User: The target is a HIT domain-containing protein from an Actinomycetes bacterium: MLAREGEHVAKGDGFVAIRDINPQADVHLLVLPERHVDTFRDVSAFTPDESSRMLAFIADTARQAGLEDYRVIVNAGAGAGQTVFHLHWHILGWTGGDAPGMVGV

The starting binder is a nanobody: QVQLQESGGGLVQAGGSLRLSCAASGTIDGYYVWGWYRQAPGKQREWVAGIFTGSGGSYADFVKGRFTISRDNAKNTVFLQMNSLKPEDTAVYYCNRPLIARSGRPAPWGKGTQVTVSS

Predicted starting complex, target first:
């Protein structure tokens, strides 16, 4: 076996969810479109249907992970902390208490 | 640390075909998205195609079904089959494989492989 790849937590309707290997919460997932879009600034490239399915997939992913309360974050651009230019959303959940005020994503 | 090596470029007449390869070495840990990109002189680098584990592939509009991305997991290699090449496809082609994670690494660009399409 030459190499290992990470695994999907969920996949459907043109989107995937994975676990962040550098988690900043008790549950830290990433949702990303299979289509390449660099940043949140570029979401106008999606049709209204694609945009609706993206938001639904994010919410469904959180629900399937057992999260009732959670935070959703997207960084748009390098100045906001985006380091990988394929649109991805952070889903963050805390099982042992309230969410902190700030997280480093 | 993963190293990426592009190959398969060359000179071809319009209407012709080329197959590019990108081989990765080293341990793959985490979730990566393979992508092909190109840069013509005086232009910005642009995404051409990408592939996720278990999916078909996605493409920029300007390739219009002429290009096909594929992968061989046993060889840790991704390919770009380029058919019906046009002079506008002339560029240096790069592969890239960024790690998708918080503070994920931007992938360093390699030397690329030159594709030249003559009319």
């Amino acid at each position: 076996m030459l190499a290992r790849e990470g695994e999907h937590v969920a996949k459907g309707d043109g989107f995937v969810a994975i676990r962040d290997i550098n988690p900043q919460a008790d549950v830290h997932l990433l949702v990303l479109p299979e289509r390449h879009v660099d940043t949140f600034r570029d979401v106008s490239a999606f049709t209204p249907d694609e945009s609706s399915r993206m938001l639904a997939f994010i919410a469904d992913t959180a629900r399937q992970a057992g999260l009732e309360d959670y935070r959703v974050i997207v960084n748009a651009g390098a100045g906001a902390g985006q380091t990988v230019f394929h649109l991805h959303w952070h889903i963050l959940g805390w099982t042992g208490g309230d969410a902190p005020g700030m997280v480093g994503v | 640390q993963v190293q990426l090596q592009e190959s398969g470029g060359g000179l071809v007449q319009a209407g012709g075909s080329l197959r590019l390869s990108c081989a990765a070495s080293g341990t793959i840990d985490g979730y990566y998205v393979w992508g092909w990109y190109r840069q013509a002189p005086g232009k910005q680098r642009e995404w051409v195609a990408g592939i996720f584990t278990g999916s078909g592939g996605s493409y920029a509009d300007f390739v219009k079904g002429r290009f096909t991305i594929s992968r061989d997991n046993a060889k840790n290699t991704v390919f770009l089959q380029m058919n019906s090449l046009k002079p506008e496809d002339t560029a240096v082609y790069y592969c890239n494989r960024p790690l998708i994670a918080r503070s994920g690494r931007p992938a360093p660009w390699g030397k690329g492989t030159q594709v030249t399409v003559s009319s």

Where do they meet?

Model: The modelled site spans target strands bearing Val16, Ile18 and Leu32, with loops around them. The binder's CDR1 lies by target Gly6 and His8, CDR2 by Glu34 and His86, and CDR3 by Ile18, Asp20 to Gln24, Thr83 and Val84. Numbering is sequential along each chain, with no antibody scheme.

All structures and binding changes here are computed predictions, not measurements. Each mutation is in the binder, and each mutant is compared with the incumbent, the best design so far.

User: What do I28D and R102K do?

Model: The predicted effect is about neutral, so the starting design remains the incumbent. Position 28 in CDR1 only grazes the target either way. In CDR3, lysine keeps Arg102's backbone hydrogen bond to target Asp20 but loses those to Asn22 and Gly104. Binder Ser103 picks up a bond to Asn22, which may compensate.

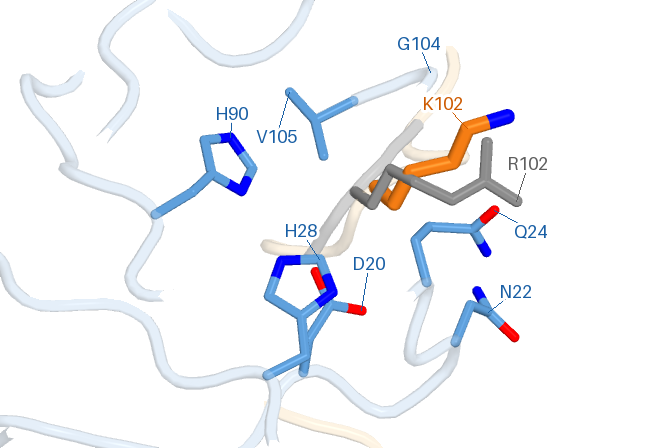
R102K near target Asp20, Asn22 and Gln24, with the old side chain gray, the new one orange and target residues blue. Dashes in these pictures mark polar contacts in a single prediction; a bond that most other predictions lack is treated as absent in the text.

User: And Y31R with Y32L?

Model: They are expected to hurt badly, and the mutant has no reliable placement. Binder Tyr31 rests against target Gly6, His8 and Ile18 and hydrogen-bonds to His8, while Tyr32 only brushes Glu5. Losing the Tyr31 ring is the likelier cause, though the two are not separated.

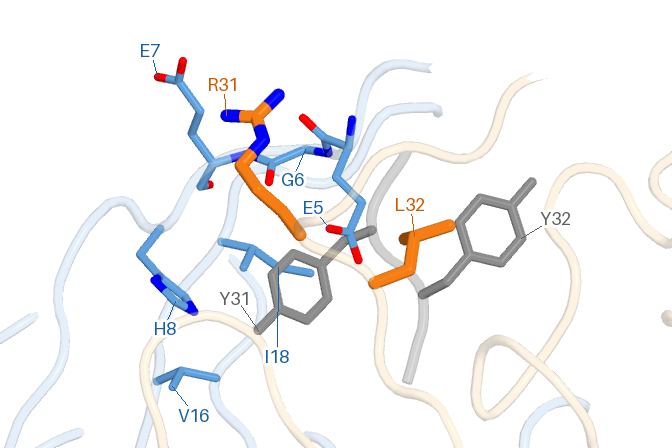
Y31R and Y32L laid onto the incumbent's pose, near target Gly6, His8 and Ile18.

User: What about G30K and S58N?

Model: The predicted effect is strongly negative. Binder Gly30 makes a backbone-to-backbone hydrogen bond with target Gly6, and Ser58 in CDR2 bonds to the backbone of target Glu34. The mutant's pose is uncertain, so either mutation could be responsible.

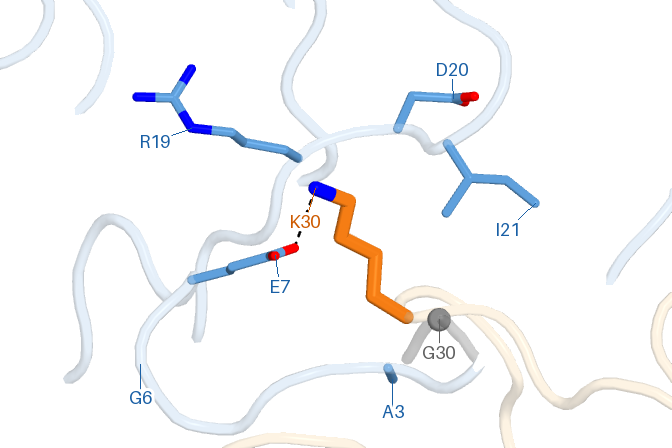
G30K near target Ala3, Gly6 and Glu7.

User: How do T53I and G104Y fare?

Model: Little change is expected, and the incumbent stays. Ile53 replaces threonine's hydrogen bond to target Glu5 with simple contact. Binder Tyr104 keeps the backbone bond to target Thr83 and adds contact with Val84, while Tyr31 loses its bond to His8. The gains and losses may cancel.

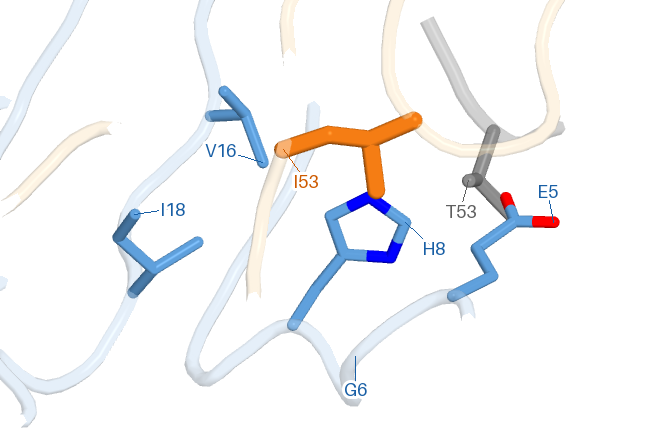
T53I near target Glu5, Gly6 and His8.

User: Suppose we try T53L and R102P?

Model: That is expected to hurt, and no pose is dependable. Leucine cannot make Thr53's bond to target Glu5. Proline lacks both a backbone NH and arginine's reach, so it would plausibly disrupt Arg102's bonds around target Asp20 and Asn22.

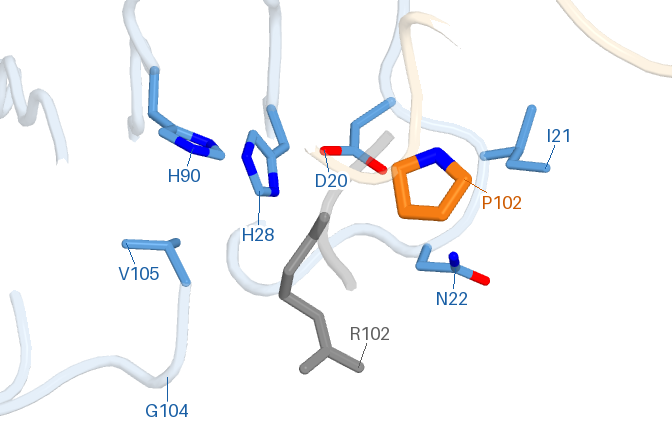
R102P laid onto the incumbent's pose, near target Asp20, Asn22 and His28.

User: What does G30E do alone?

Model: Its predicted effect is negative, with the binder's placement left in doubt. Glycine may allow the close approach or backbone shape needed for the bond to target Gly6. Since lysine also appears in a poorer mutant, having a side chain may matter more than its charge.

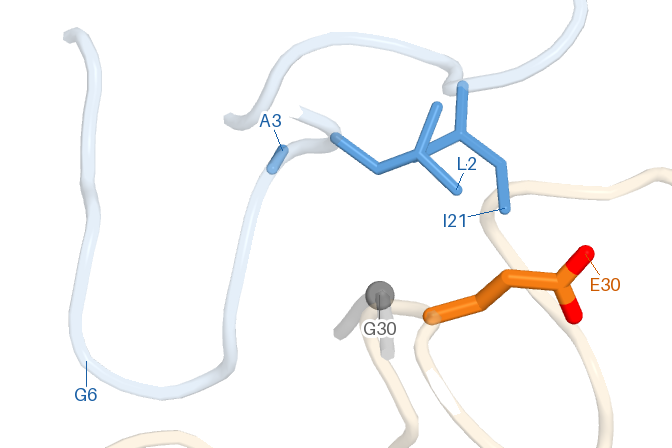
G30E near target Ala3, Gly6 and Ile21.

User: And G30I with P106V?

Model: The pair is expected to hurt, again without a trustworthy pose. Binder Pro106 only skims target Thr83, though it may shape CDR3. The result fits a preference for glycine at 30, but valine could share the blame.

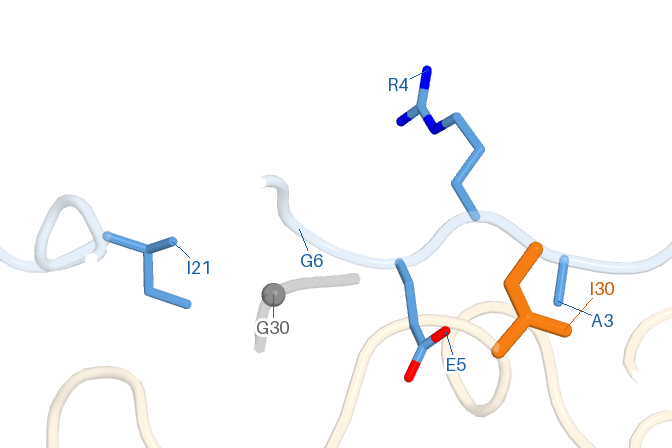
G30I laid onto the incumbent's pose, near target Glu5, Gly6 and Ile21.

User: What happens with F52L and R105E?

Model: They are expected to help, and this mutant becomes the incumbent. In CDR2, Leu52 keeps phenylalanine's contacts with target Leu32, Glu34 and His86 but gives up Val16. Binder Val33 now meets His86 and Ile100 reaches Leu30, while Ser58 loses its bond to Glu34. Arg105 grazes target Val84, whereas Glu105 has no lasting contact. The smaller leucine may let its neighbours settle closer, but the charge reversal could also contribute.

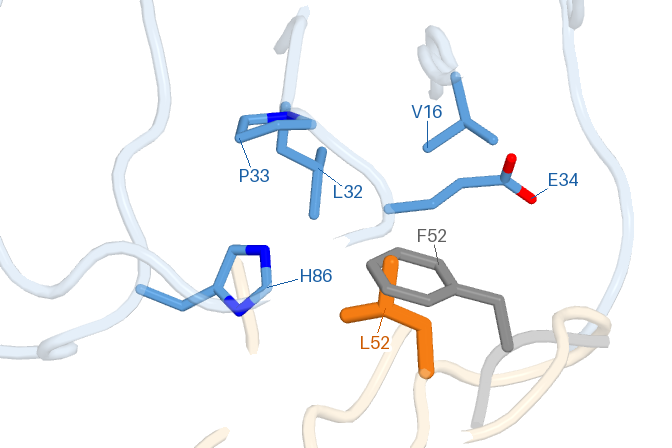
F52L among target Val16, Leu32, Glu34 and His86.

User: What about P98G?

Model: The predicted effect is strongly positive, so Gly98 joins the incumbent. Proline sits against target Val84, which glycine only brushes, and binder Ile100 loses its contact with Leu30. These losses do not explain a gain. Perhaps removing proline's rigid ring lets CDR3 take a better shape.

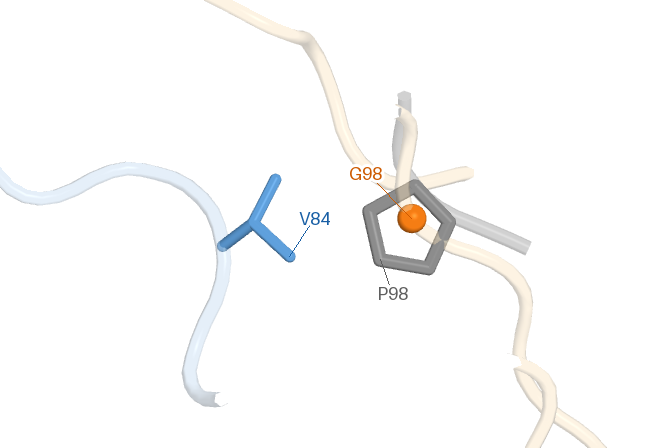
P98G beside target Val84.

User: And D29S with S103G?

Model: This pair is expected to help and is carried forward. Position 29 has no persistent target contact before or after, and position 103 just skims target Thr83 in both forms. Binder Ala101 regains contact with target Ile21. A more flexible CDR3, or less negative charge near the target's acidic residues, might be the reason.

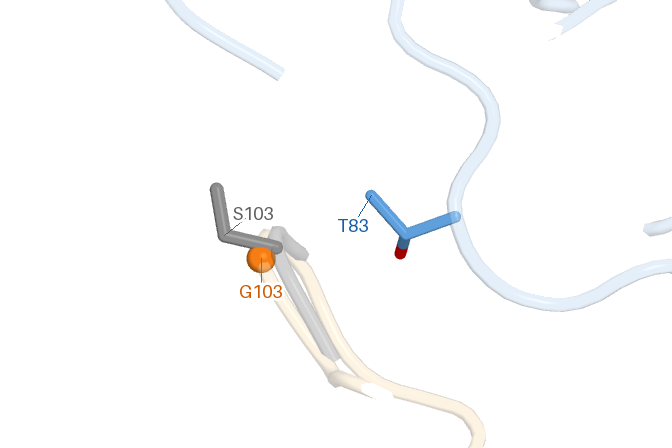
S103G beside target Thr83.

User: How about S58N and G98A?

Model: Their predicted effect is negative. Asn58 bonds to the backbone of target Glu34 and contacts Arg35, and Ala98 sits more closely against Val84. However, binder Val33 loses His86, Ile100 loses Val84 and Ala101 loses Ile21. Even a methyl at 98 may displace the loop, which would fit the proline result, though Asn58 is not ruled out.

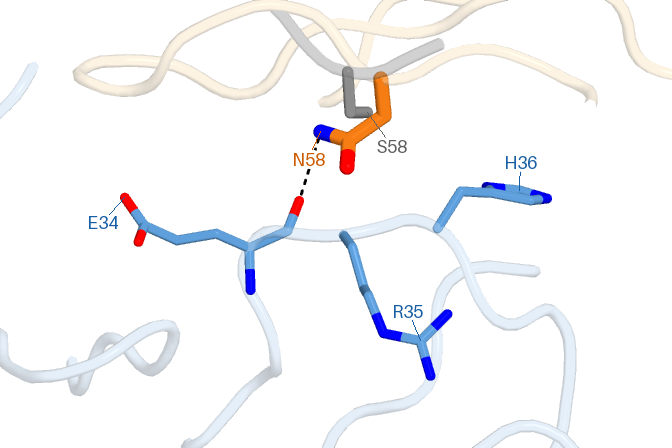
S58N near target Glu34, Arg35 and His36.

User: What does G104H do?

Model: It is expected to hurt a great deal. Histidine keeps the backbone bond to target Thr83 and adds contact with Val84. Binder Tyr31 gains Val16 and Gly54 bonds to Lys11, while Val33 loses His86. The contacts hardly explain so large a drop. Tyrosine here is tolerated alongside T53I in the starting design, so the cost may depend on the rest of the loop.

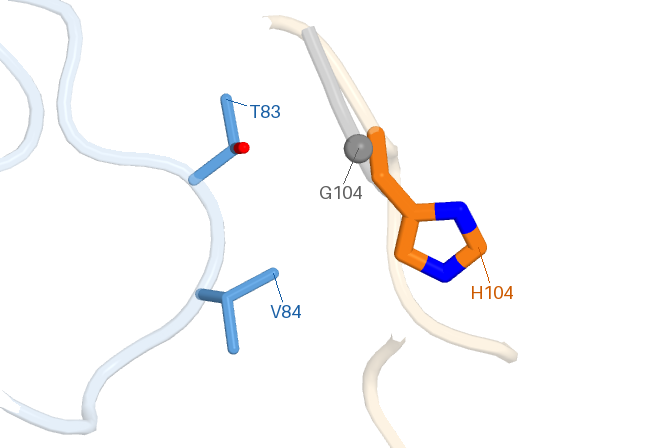
G104H beside target Thr83 and Val84.

User: And Y31S with G54M?

Model: The prediction is a large negative effect, with no credible pose. Serine is too short to cover target Gly6, His8 and Ile18 as Tyr31 does. Methionine adds bulk where binder Gly54 lightly touches His8 and Lys11. Either could matter.

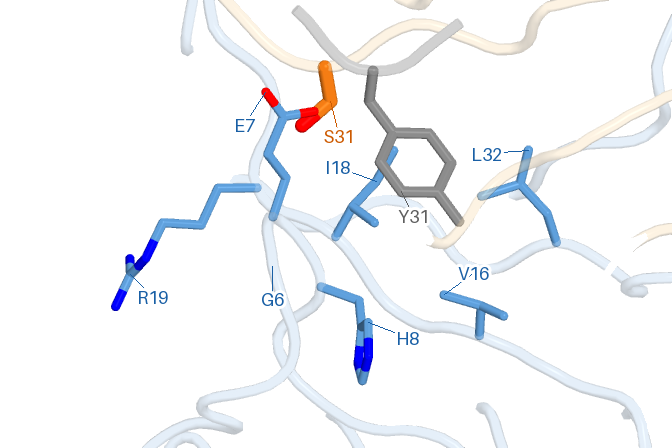
Y31S near target Gly6, His8 and Ile18.

User: What about S55Q?

Model: This single mutation is expected to hurt severely. Binder Ser55 hydrogen-bonds to target Glu34. Glutamine still touches Glu34 but bonds to Lys11 instead. The short hydroxyl seems well placed for that carboxylate, and the longer amide's new bond is apparently a poor substitute.

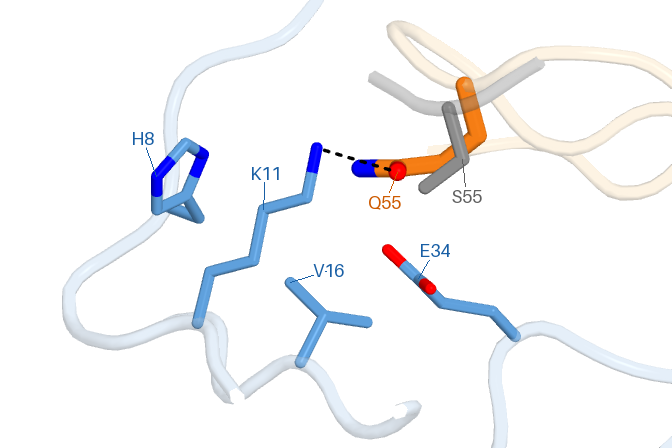
S55Q near target Lys11 and Glu34.

User: What if L52F is combined with G104D?

Model: The predicted effect is sharply negative, and the pose becomes unreliable. Phenylalanine brings back the larger side chain by target Leu32 and His86, while aspartate adds charge by Thr83. The starting design docks with Phe52, which casts suspicion on Asp104, although the binder has changed since then.

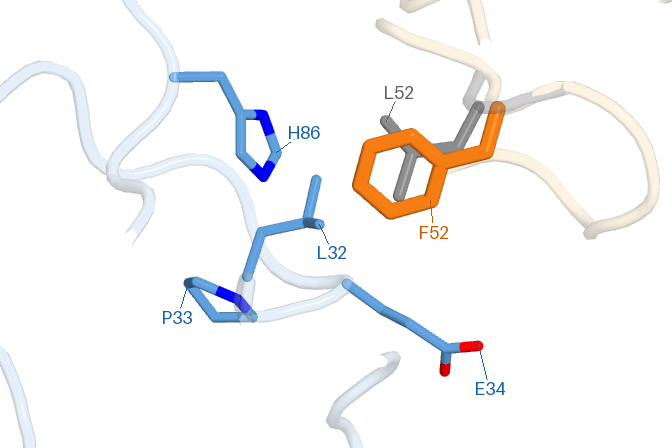
L52F near target Leu32, Glu34 and His86.

User: And S58L with L99F?

Model: Together they are expected to hurt badly, with no convincing placement. Binder Ser58 lies lightly against the polar target stretch from Glu34 to His36, which may not suit leucine. Leu99 nestles against target Ile21, where a rigid ring may not fit.

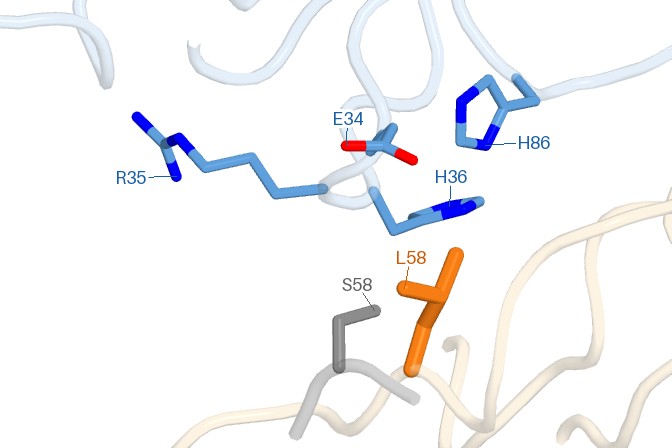
S58L near target Glu34, Arg35 and His36.

User: How do G54Y and G104Q fare?

Model: A strongly negative effect is predicted. Tyr54 gains contact with target Gly6 and a backbone bond to Lys11, and Gln104 keeps the bond to Thr83. But binder Tyr31 loses both its packing and its bond with His8. The new ring may crowd it aside, and glutamine may carry a cost like histidine's.

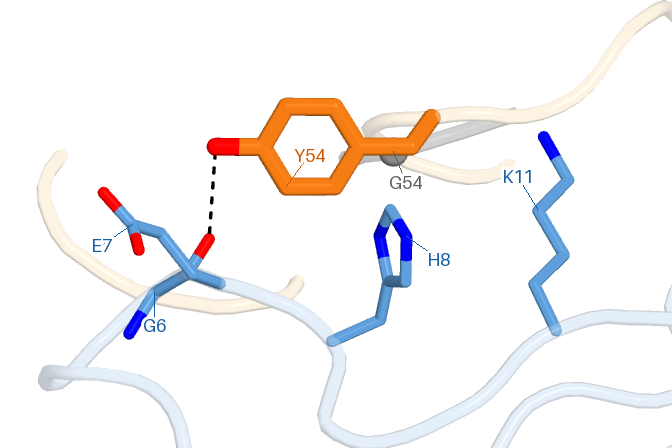
G54Y near target Gly6, His8 and Lys11.

User: What about S58G and L99G?

Model: They are expected to hurt greatly, and the binder's position is uncertain. Glycine at 99 removes the hydrophobic side chain that meets target Ile21. That seems costlier than losing Ser58's light contacts, but neither mutation is tested alone.

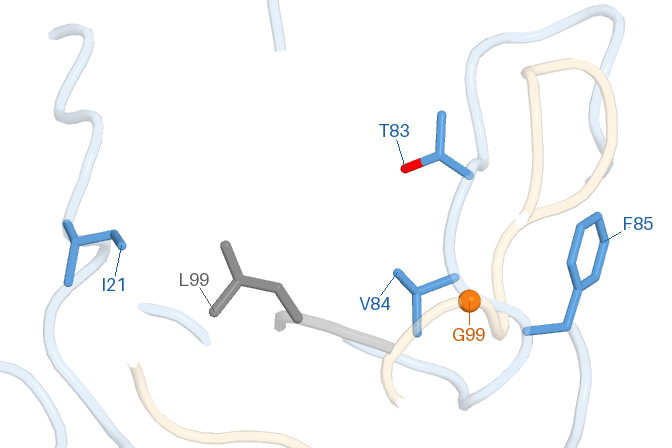
L99G laid onto the incumbent's pose, near target Ile21 and Val84.

User: And G54S with I100L?

Model: The predicted effect is large and negative. Leu100 keeps isoleucine's contacts with target Ile18, Leu32, Val84 and His88, while Ser54 lacks glycine's light touch on His8 and Lys11. Binder Leu52 loses Glu34 and Leu99 loses Ile21. Altered branching at 100 or a side chain at 54 may shift the loops.

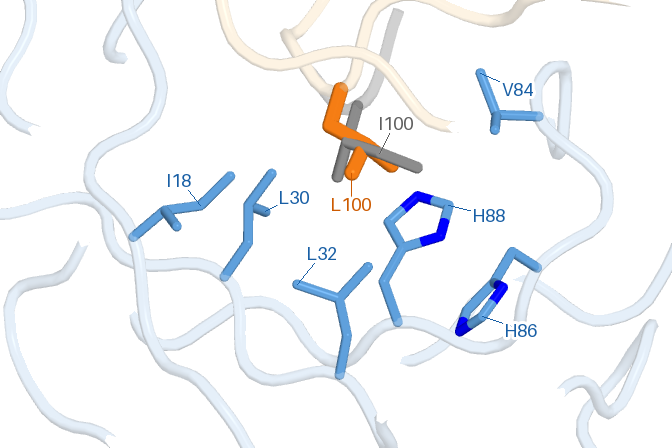
I100L among target Ile18, Leu32, Val84 and His88.

User: Which design is best overall?

Model: The incumbent carrying D29S, F52L, P98G, S103G and R105E is predicted to bind far better than the start, and its modelled interface is confident: QVQLQESGGGLVQAGGSLRLSCAASGTISGYYVWGWYRQAPGKQREWVAGILTGSGGSYADFVKGRFTISRDNAKNTVFLQMNSLKPEDTAVYYCNRGLIARGGEPAPWGKGTQVTVSS

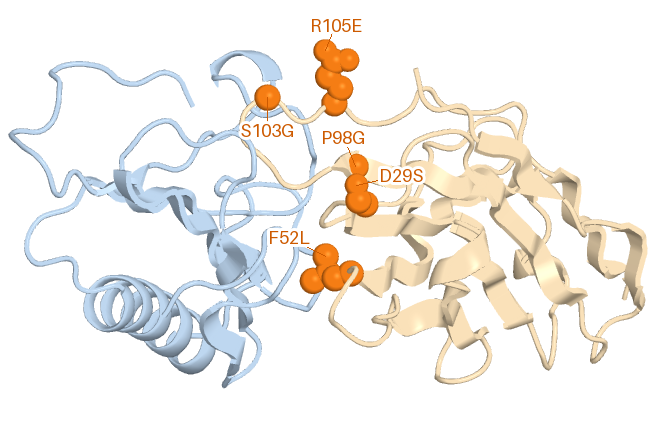
The final complex, with the target pale blue, the binder pale orange and side chains that differ from the start as orange spheres.

User: So what does this target want from a binder?

Model: The predictions favor aliphatic side chains at the centre: binder Ile100 against target Ile18, Leu32, Val84 and His88, Leu52 by Leu32 and His86, Val33 by His86, and Leu99 and Ala101 against Ile21. Around them, they favor the Tyr31 ring at target His8, the short Ser55 hydroxyl at Glu34, and a long basic residue at 102 along the Asp20 to Gln24 loop. Arginine is retained there, though lysine appears tolerable.

They also favor glycine at several binder positions. The evidence is clearest at 98, at 30 beside target Gly6, and, in the improved CDR3, at 104 beside Thr83. Support for Gly54 and Gly103 comes only from paired mutations, as does that for the choices at 31, 52, 99 and 100.

The predictions argue against proline at 98, a longer side chain at 55, replacing Tyr31, and filling those glycine positions just to add contacts, since several mutants gain local contacts yet are expected to bind less well.